Scientist: The target is thioredoxin from Pseudomonadota, with this sequence: MISQLTSGNFDMAVRNAPGVHVIRFWAEWCHPCRVMQPMFEQAADELNRLVHFAEVNIDESPALANEFGVMSIPTMVVVRDGKPVARTVGALPKSAITQLAMSHLG

The starting binder is a 117-residue nanobody: DVQLVESGGGVVQPGGSLRLSCVASGYTASGSHNGWYRQAPGKEREKVAHIDDDGKTSYADSAKGRFTISRDESKNTVYLQMNSLRPEDTAAYYCRAVVEENYRIYWGQGTLVTVSS

Modelled complex:
């Protein structure tokens, strides 16, 4: 399950929530974002009880992208217990997404 | 280096018109995704209009029928024509570009639009 984040739900869903959150910044017209989408969904399915997966559309929520210093898309930011702990730029295959997420558990 | 410079903002009465310009350097506007965003006092920045690399446009509901985004490739410039302006259109307006080659995001400095009687 992948949460769709906006400024209106971000505090409750991520900033004030415990655990590991992997947040993908994307846009509908972004080809590498579309290439990555099914792999992100597969990683979310595999880790759905361990890691919270979410997305921010940068066209609809530019303030969130700016807050996390997102300067290109796709970008993933890992937030643990309300604090950003990692970022990666560019599309990644599923195994890299799951490894990134799992490296921040515990 | 990519730079975006907005101009054309100002003070206008309700029902008036303004044309915003965003002059780009360091990239070709036809090979990028361009948009206009605005931020009113006390509100978050929101999309107003978008034009993709193929020239396809889209608009926020608040802008449809009143605003038109366009691009002049010969001047490397993106425009926002704003008609039938209302007080709720008062905001700082920002040009954004995402360059298709690397999908990097660039913003202009903003230009202020004030709609008041």
């Amino acid at each position: 399950m992948i949460s769709q984040l906006t400024s209106g739900n971000f505090d409750m869903a991520v900033r004030n929530a415990p655990g590991v959150h992997v947040i993908r910044f994307w846009a509908e017209w972004c080809h590498p974002c579309r290439v990555m989408q099914p792999m992100f969904e597969q990683a979310a399915d595999e880790l759905n009880r361990l890691v919270h997966f979410a997305e921010v559309n940068i066209d609809e929520s530019p303030a969130l992208a700016n807050e996390f210093g997102v300067m290109s898309i796709p970008t993933m930011v890992v937030v643990r217990d309300g604090k950003p702990v990692a970022r990666t730029v560019g599309a990644l295959p599923k195994s890299a997404i799951t490894q990134l997420a799992m490296s921040h558990l515990g | 280096d990519v730079q975006l410079v907005e101009s054309g903002g100002g003070v206008v009465q309700p029902g008036g018109s303004l044309r915003l310009s965003c002059v780009a350097s360091g990239y070709t506007a036809s090979g990028s995704h361009n948009g206009w965003y605005r931020q009113a006092p006390g509100k978050e920045r929101e999309k107003v209009a978008h034009i993709d690399d193929d020239g396809k446009t889209s608009y926020a509901d608040s802008a449809k029928g009143r605003f038109t985004i366009s691009r002049d490739e010969s001047k490397n410039t993106v425009y926002l024509q704003m008609n039938s302006l209302r007080p709720e259109d008062t905001a700082a307006y920002y040009c954004r570009a995402v360059v298709e080659e690397n999908y990097r995001i660039y913003w202009g400095q903003g230009t202020l639009v004030t709609v008041s009687s």

How does it sit on the target?

Colleague: All the structures and outcomes here are computed, and none comes from an experiment. Numbering runs sequentially along each chain, without an antibody scheme.

The binder's CDR3 loop makes two backbone-to-backbone hydrogen bonds, from Tyr103 to target Ile73 and from Ile105 to target Met71. Tyr103 also rests against the target's Trp29, Cys30, Pro32 and Ile73, and Ile105 against its Ile58, Met71 and Ser72. Binder His33, His50 and Val98 gather around Trp29, with His50 hydrogen-bonding to it.

Target Asp59 forms a salt bridge with binder Arg96 and a hydrogen bond with framework Tyr37. Elsewhere on the framework, Trp107 joins Tyr37 against target Pro62, Glu44 hydrogen-bonds to target Ser7, and Lys47 pairs with target Glu60.

Scientist: What happens with Y103T+I105T, both in CDR3?

Colleague: Predicted affinity falls sharply, and the starting design remains the current lead. The variant has no reliable placement, so neither the tyrosine's contacts around target Trp29 nor the isoleucine's around target Met71 can be traced in it. Two small, polar threonines probably supply too little nonpolar surface, though their effects cannot be separated here.

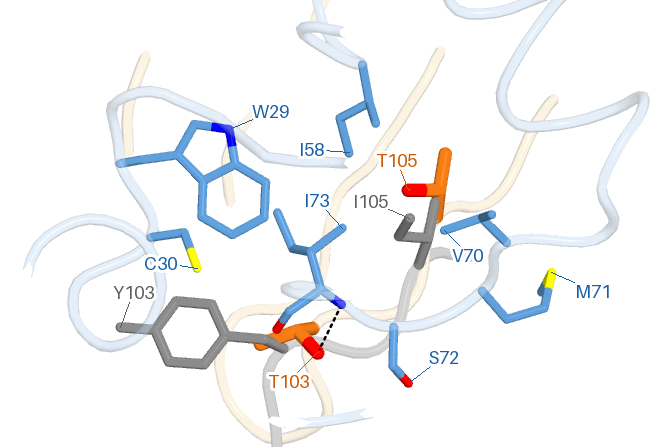
Y103T+I105T, with old side chains in gray, new ones in orange, and target residues including Trp29, Ile58, Met71 and Ile73 in blue. These views use one predicted model apiece and draw its polar contacts as dashes; some don't hold up in repeat predictions, and the text doesn't count them.

Scientist: And Y103I on its own?

Colleague: It scores far below the current lead. Tyrosine spans target Trp29, Cys30, Pro32 and Ile73, whereas with isoleucine the binder finds no convincing position. Hydrophobicity alone seems insufficient, perhaps because a short, branched side chain cannot cover what a flat ring does.

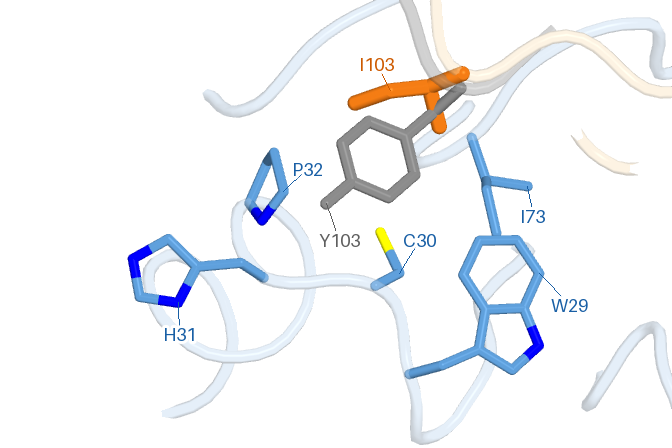
Y103I beside target Trp29, Cys30, His31, Pro32 and Ile73.

Scientist: What does K56R do in CDR2?

Colleague: Predicted affinity is essentially unchanged, so lysine stays. Both side chains are positively charged, and neither keeps a steady contact with the target.

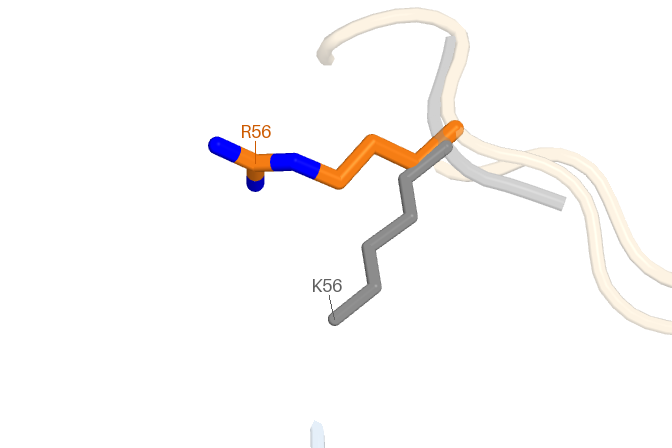
K56R, with no target residue close enough to draw.

Scientist: How about H33M+I105S, in CDR1 and CDR3?

Colleague: The pair is strongly disfavored by the calculation and is dropped. In the current lead, His33 lies against target Trp29 and Ile105 covers target Ile58, Met71 and Ser72, but the variant cannot be placed with confidence. Losing the histidine ring could matter, as could putting a small, polar serine on a largely nonpolar patch.

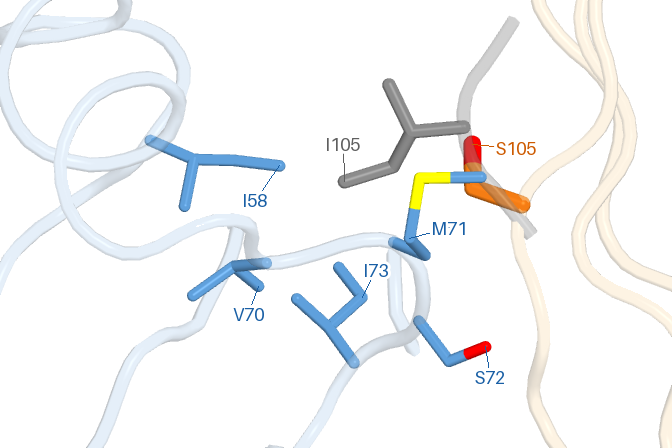
The I105S substitution with target Ile58, Val70, Met71, Ser72 and Ile73.

Scientist: What about D53E+E100A, in CDR2 and CDR3?

Colleague: Predicted affinity rises, and this variant becomes the current lead. Neither position holds a lasting target contact before or after, so the contacts do not explain the gain. One substitution lengthens an acidic side chain and the other removes a negative charge. Both carry forward, with no way to credit either alone.

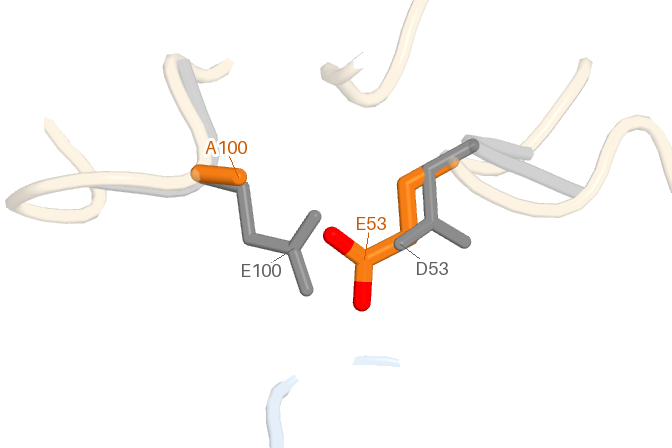
D53E+E100A, with no target residue within drawing range.

Scientist: On that background, how does R96S+Y103L in CDR3 fare?

Colleague: It is computed to be highly unfavorable, and the current lead stands. Serine lacks the charge and reach for Arg96's salt bridge to target Asp59, while leucine lacks the ring that Tyr103 brings to target Trp29 and Pro32. No dependable binding arrangement emerges, and either substitution or both could be responsible.

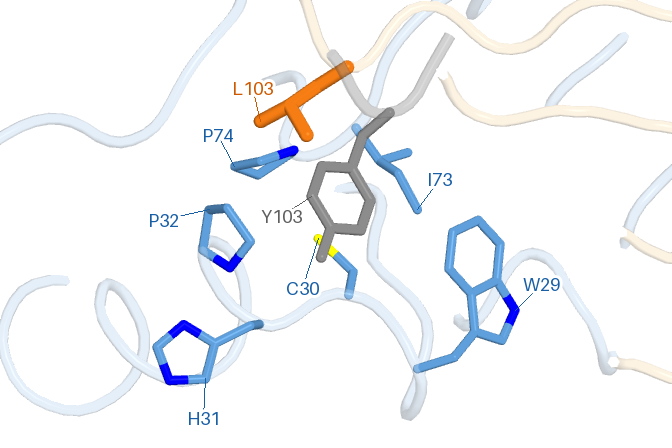
The Y103L substitution among target Trp29, Cys30, His31, Pro32, Ile73 and Pro74.

Scientist: What comes of S32A in CDR1?

Colleague: It is favored by the calculation and joins the current lead. The substitution removes a hydroxyl, and neither serine nor alanine steadily touches the target. Elsewhere, binder His50 loses its hydrogen bond to target Trp29, which suggests that bond is dispensable. An effect on the loop carrying binder His33 is conceivable, but the contacts leave the gain unexplained.

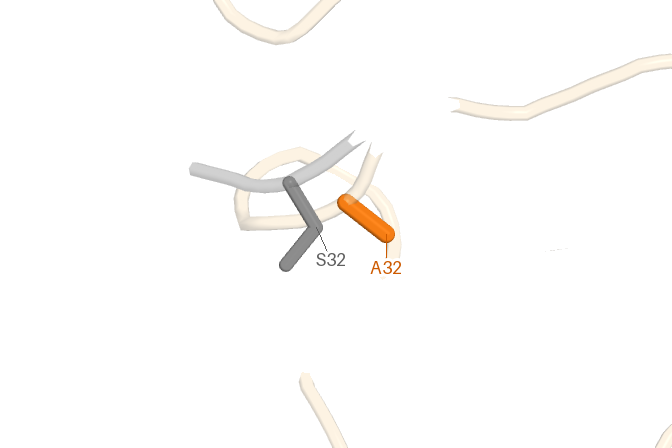
S32A, with no target residue near enough to show.

Scientist: And I105F in CDR3?

Colleague: Predicted affinity falls steeply, so isoleucine is kept. In the current lead it touches target Ile58, Val70, Met71 and Ser72. Phenylalanine retains those contacts and the backbone bond to Met71, and also reaches target Ile73. Binder Tyr37 even regains a hydrogen bond to target Asp59 that the current lead lacks. None of this accounts for the fall. The larger ring may fit awkwardly, and added contacts need not mean better predicted binding.

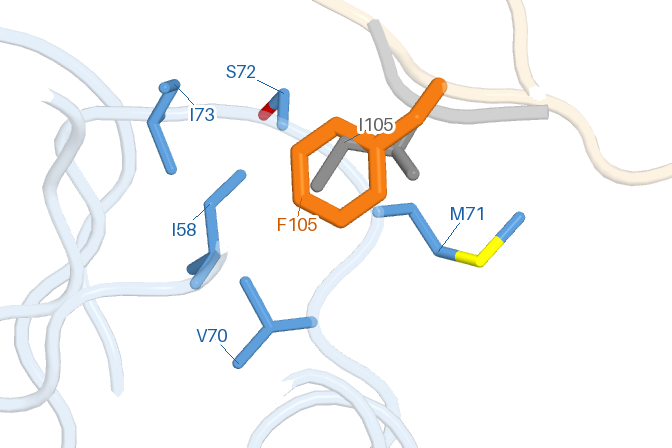
I105F alongside target Ile58, Val70, Met71, Ser72 and Ile73.

Scientist: What is the result of R96F+V98I, in the same loop?

Colleague: That variant scores far below the current lead and is set aside. Arg96 now hydrogen-bonds to the backbone of target Ile58 as well as pairing with Asp59, and Val98 leans on target Trp29. With both replaced, the binder's position becomes uncertain. A phenylalanine side chain can make neither polar interaction, and isoleucine might crowd the tryptophan, but the pair does not tell us which matters more.

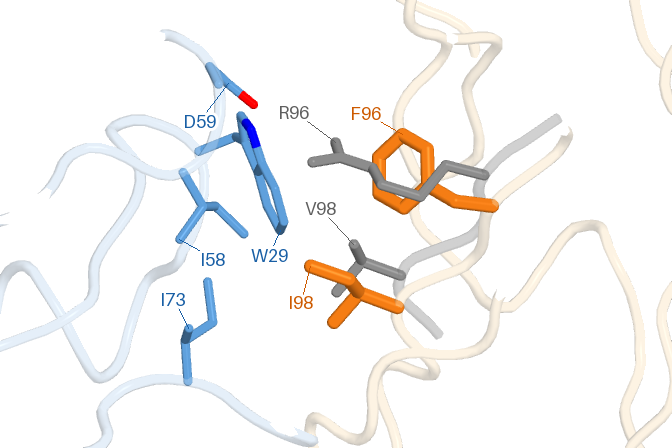
R96F+V98I with target Trp29, Ile58, Asp59 and Ile73.

Scientist: How does H50Y in CDR2 compare?

Colleague: The calculation strongly disfavors it, and histidine stays. His50 sits against target Trp29, whereas tyrosine gives up that contact and only grazes target Asp59. My inference is that the longer ring system does not fit the space beside the tryptophan.

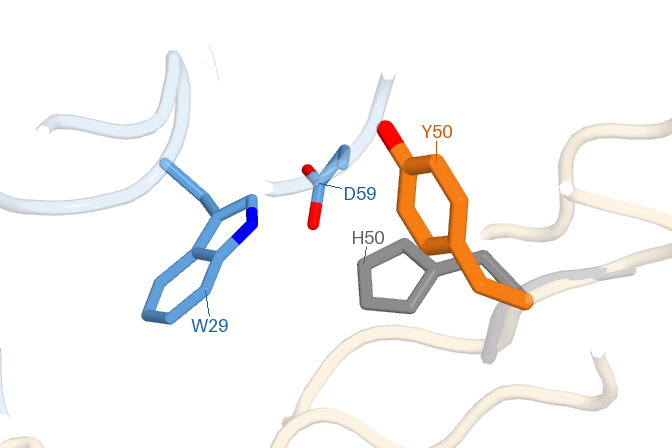
H50Y near target Trp29 and Asp59.

Scientist: What about R96H alone?

Colleague: Predicted affinity falls, so arginine is retained. Histidine makes no stable target contact, losing both the salt bridge to Asp59 and the bond to the Ile58 backbone. Binder Ile105 also comes away from target Ile58 and Val70. Asp59 picks up a hydrogen bond from binder Tyr37, plus packing and a salt bridge from binder Lys47, but these apparently do not compensate. Histidine is shorter and mostly neutral, which suggests this position needs reach and positive charge.

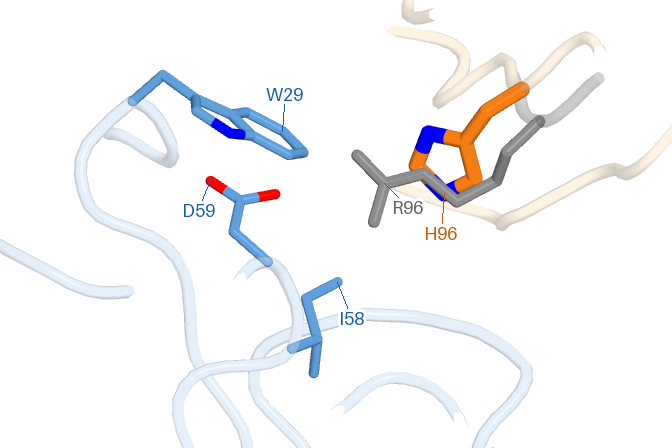
R96H with target Trp29, Ile58 and Asp59.

Scientist: And R104Y, further along CDR3?

Colleague: It scores below the current lead and is not kept. Arginine only brushes target Met71 and Ser72. Tyrosine settles more closely on Ser72, but neighboring binder Ile105 loses touch with target Val70. The ring may disturb this backbone-bonded stretch, although such small contact changes give no firm explanation.

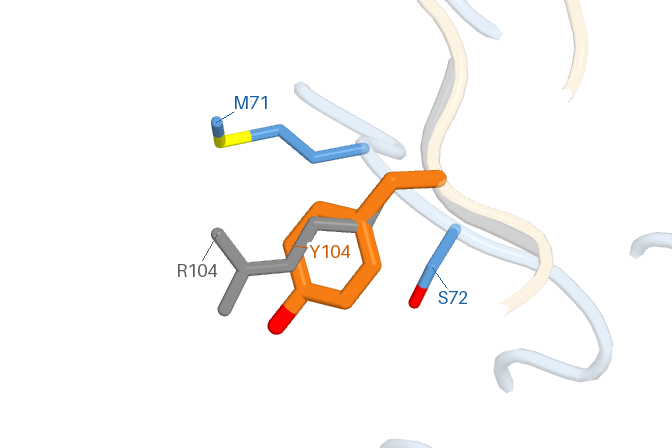
R104Y beside target Met71 and Ser72.

Scientist: What does V99L do, also in CDR3?

Colleague: It scores above the current lead and takes its place, keeping S32A and D53E+E100A. Neither valine nor leucine has a persistent target contact, so any reason is speculative. Moving the side chain's branch away from the backbone might suit the loop's shape. The contact between binder Ile105 and target Val70 disappears here too, so losing it is unlikely to explain the R104Y result by itself.

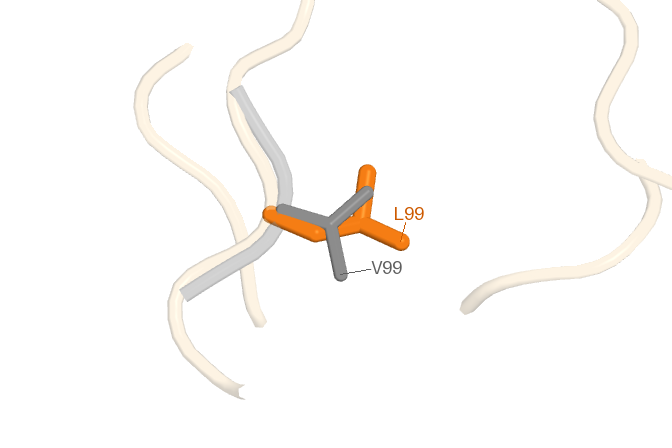
V99L, with no target residue close enough to appear.

Scientist: With those substitutions in place, how does Y103I fare?

Colleague: It is again computed to be very unfavorable, and tyrosine stays. The current lead still has the ring against target Trp29, Cys30, Pro32 and Ile73, and the backbone bond to Ile73, while the variant has no trustworthy placement. The gains elsewhere do not seem to reduce the dependence on this tyrosine.

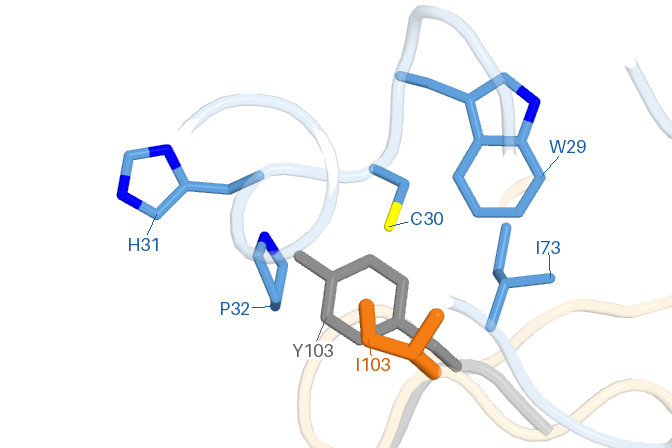
Y103I with target Trp29, Cys30, His31, Pro32 and Ile73.

Scientist: And K56R on this background?

Colleague: It scores about level with the current lead and is not adopted. As before, neither lysine nor arginine consistently reaches the target.

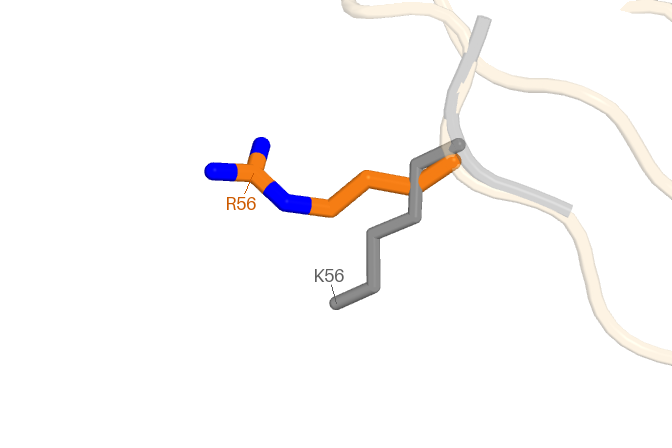
K56R, with no target residue in drawing range.

Scientist: What about T28E in CDR1?

Colleague: Predicted affinity holds roughly steady, and threonine remains. Neither residue engages the target in a sustained way, which probably explains why the added negative charge is tolerated.

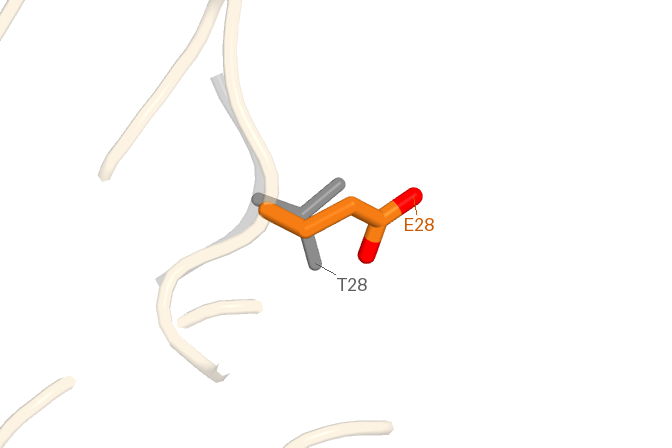
T28E, with no target residue near enough to include.

Scientist: How does Y103N turn out?

Colleague: Predicted affinity falls a long way, leaving the current lead in place. Asparagine preserves the backbone hydrogen bond to target Ile73 and still lies against that residue, but it loses target Trp29, Cys30 and Pro32. The backbone bond therefore appears insufficient without the surface that the tyrosine ring covers.

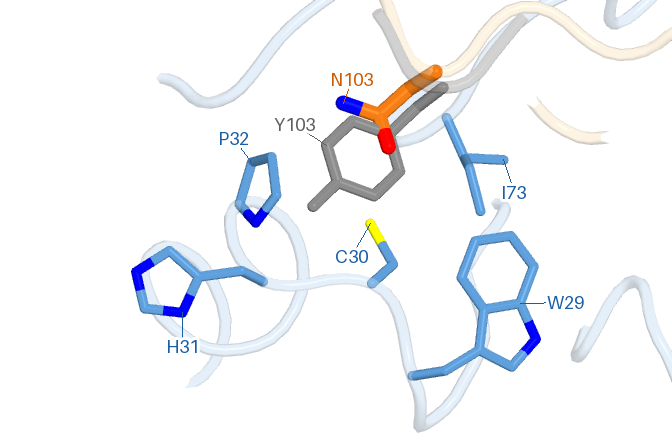
Y103N among target Trp29, Cys30, His31, Pro32 and Ile73.

Scientist: Which design comes out best overall?

Colleague: The one carrying S32A+D53E+V99L+E100A: DVQLVESGGGVVQPGGSLRLSCVASGYTASGAHNGWYRQAPGKEREKVAHIDEDGKTSYADSAKGRFTISRDESKNTVYLQMNSLRPEDTAAYYCRAVLAENYRIYWGQGTLVTVSS

It scores far above the starting design, and its interface is predicted with confidence, although none of the substituted residues steadily contacts the target. The starting CDR3 contacts are all present. Binder His50 now rests on target Asp59 instead of Trp29, Tyr37 keeps only its contact with target Pro62, and Lys47 no longer pairs with target Glu60.

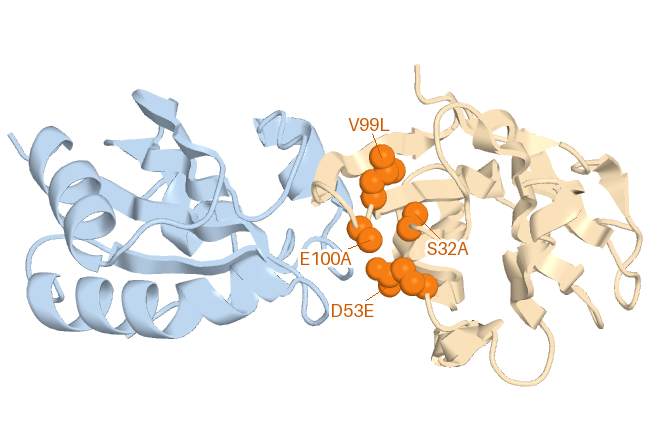
The whole final complex, with the target in pale blue, the binder in pale orange, and the side chains from S32A+D53E+V99L+E100A as orange spheres.

Scientist: So what does this target want from a binder?

Colleague: The predictions favor a CDR3 whose backbone pairs with target Met71 and Ile73, with side chains shaped to the surface around them. At binder position 103 that means tyrosine, covering target Trp29, Cys30 and Pro32. At 105 it means a medium-sized hydrophobic residue, isoleucine, against target Ile58 and Met71. At 96 it means a long, positive arginine reaching target Asp59. Binder His33 and Val98 on target Trp29, and Tyr37 and Trp107 on target Pro62, fill out the packing, though no variant isolates their contributions.

The calculation disfavors isoleucine or asparagine at binder position 103, histidine at 96, phenylalanine at 105, and tyrosine at 50 or 104. Small polar residues at 105 also look risky, but appear only in paired substitutions. What it favors is keeping the contacting side chains and making modest changes at nearby loop positions that do not themselves hold the target.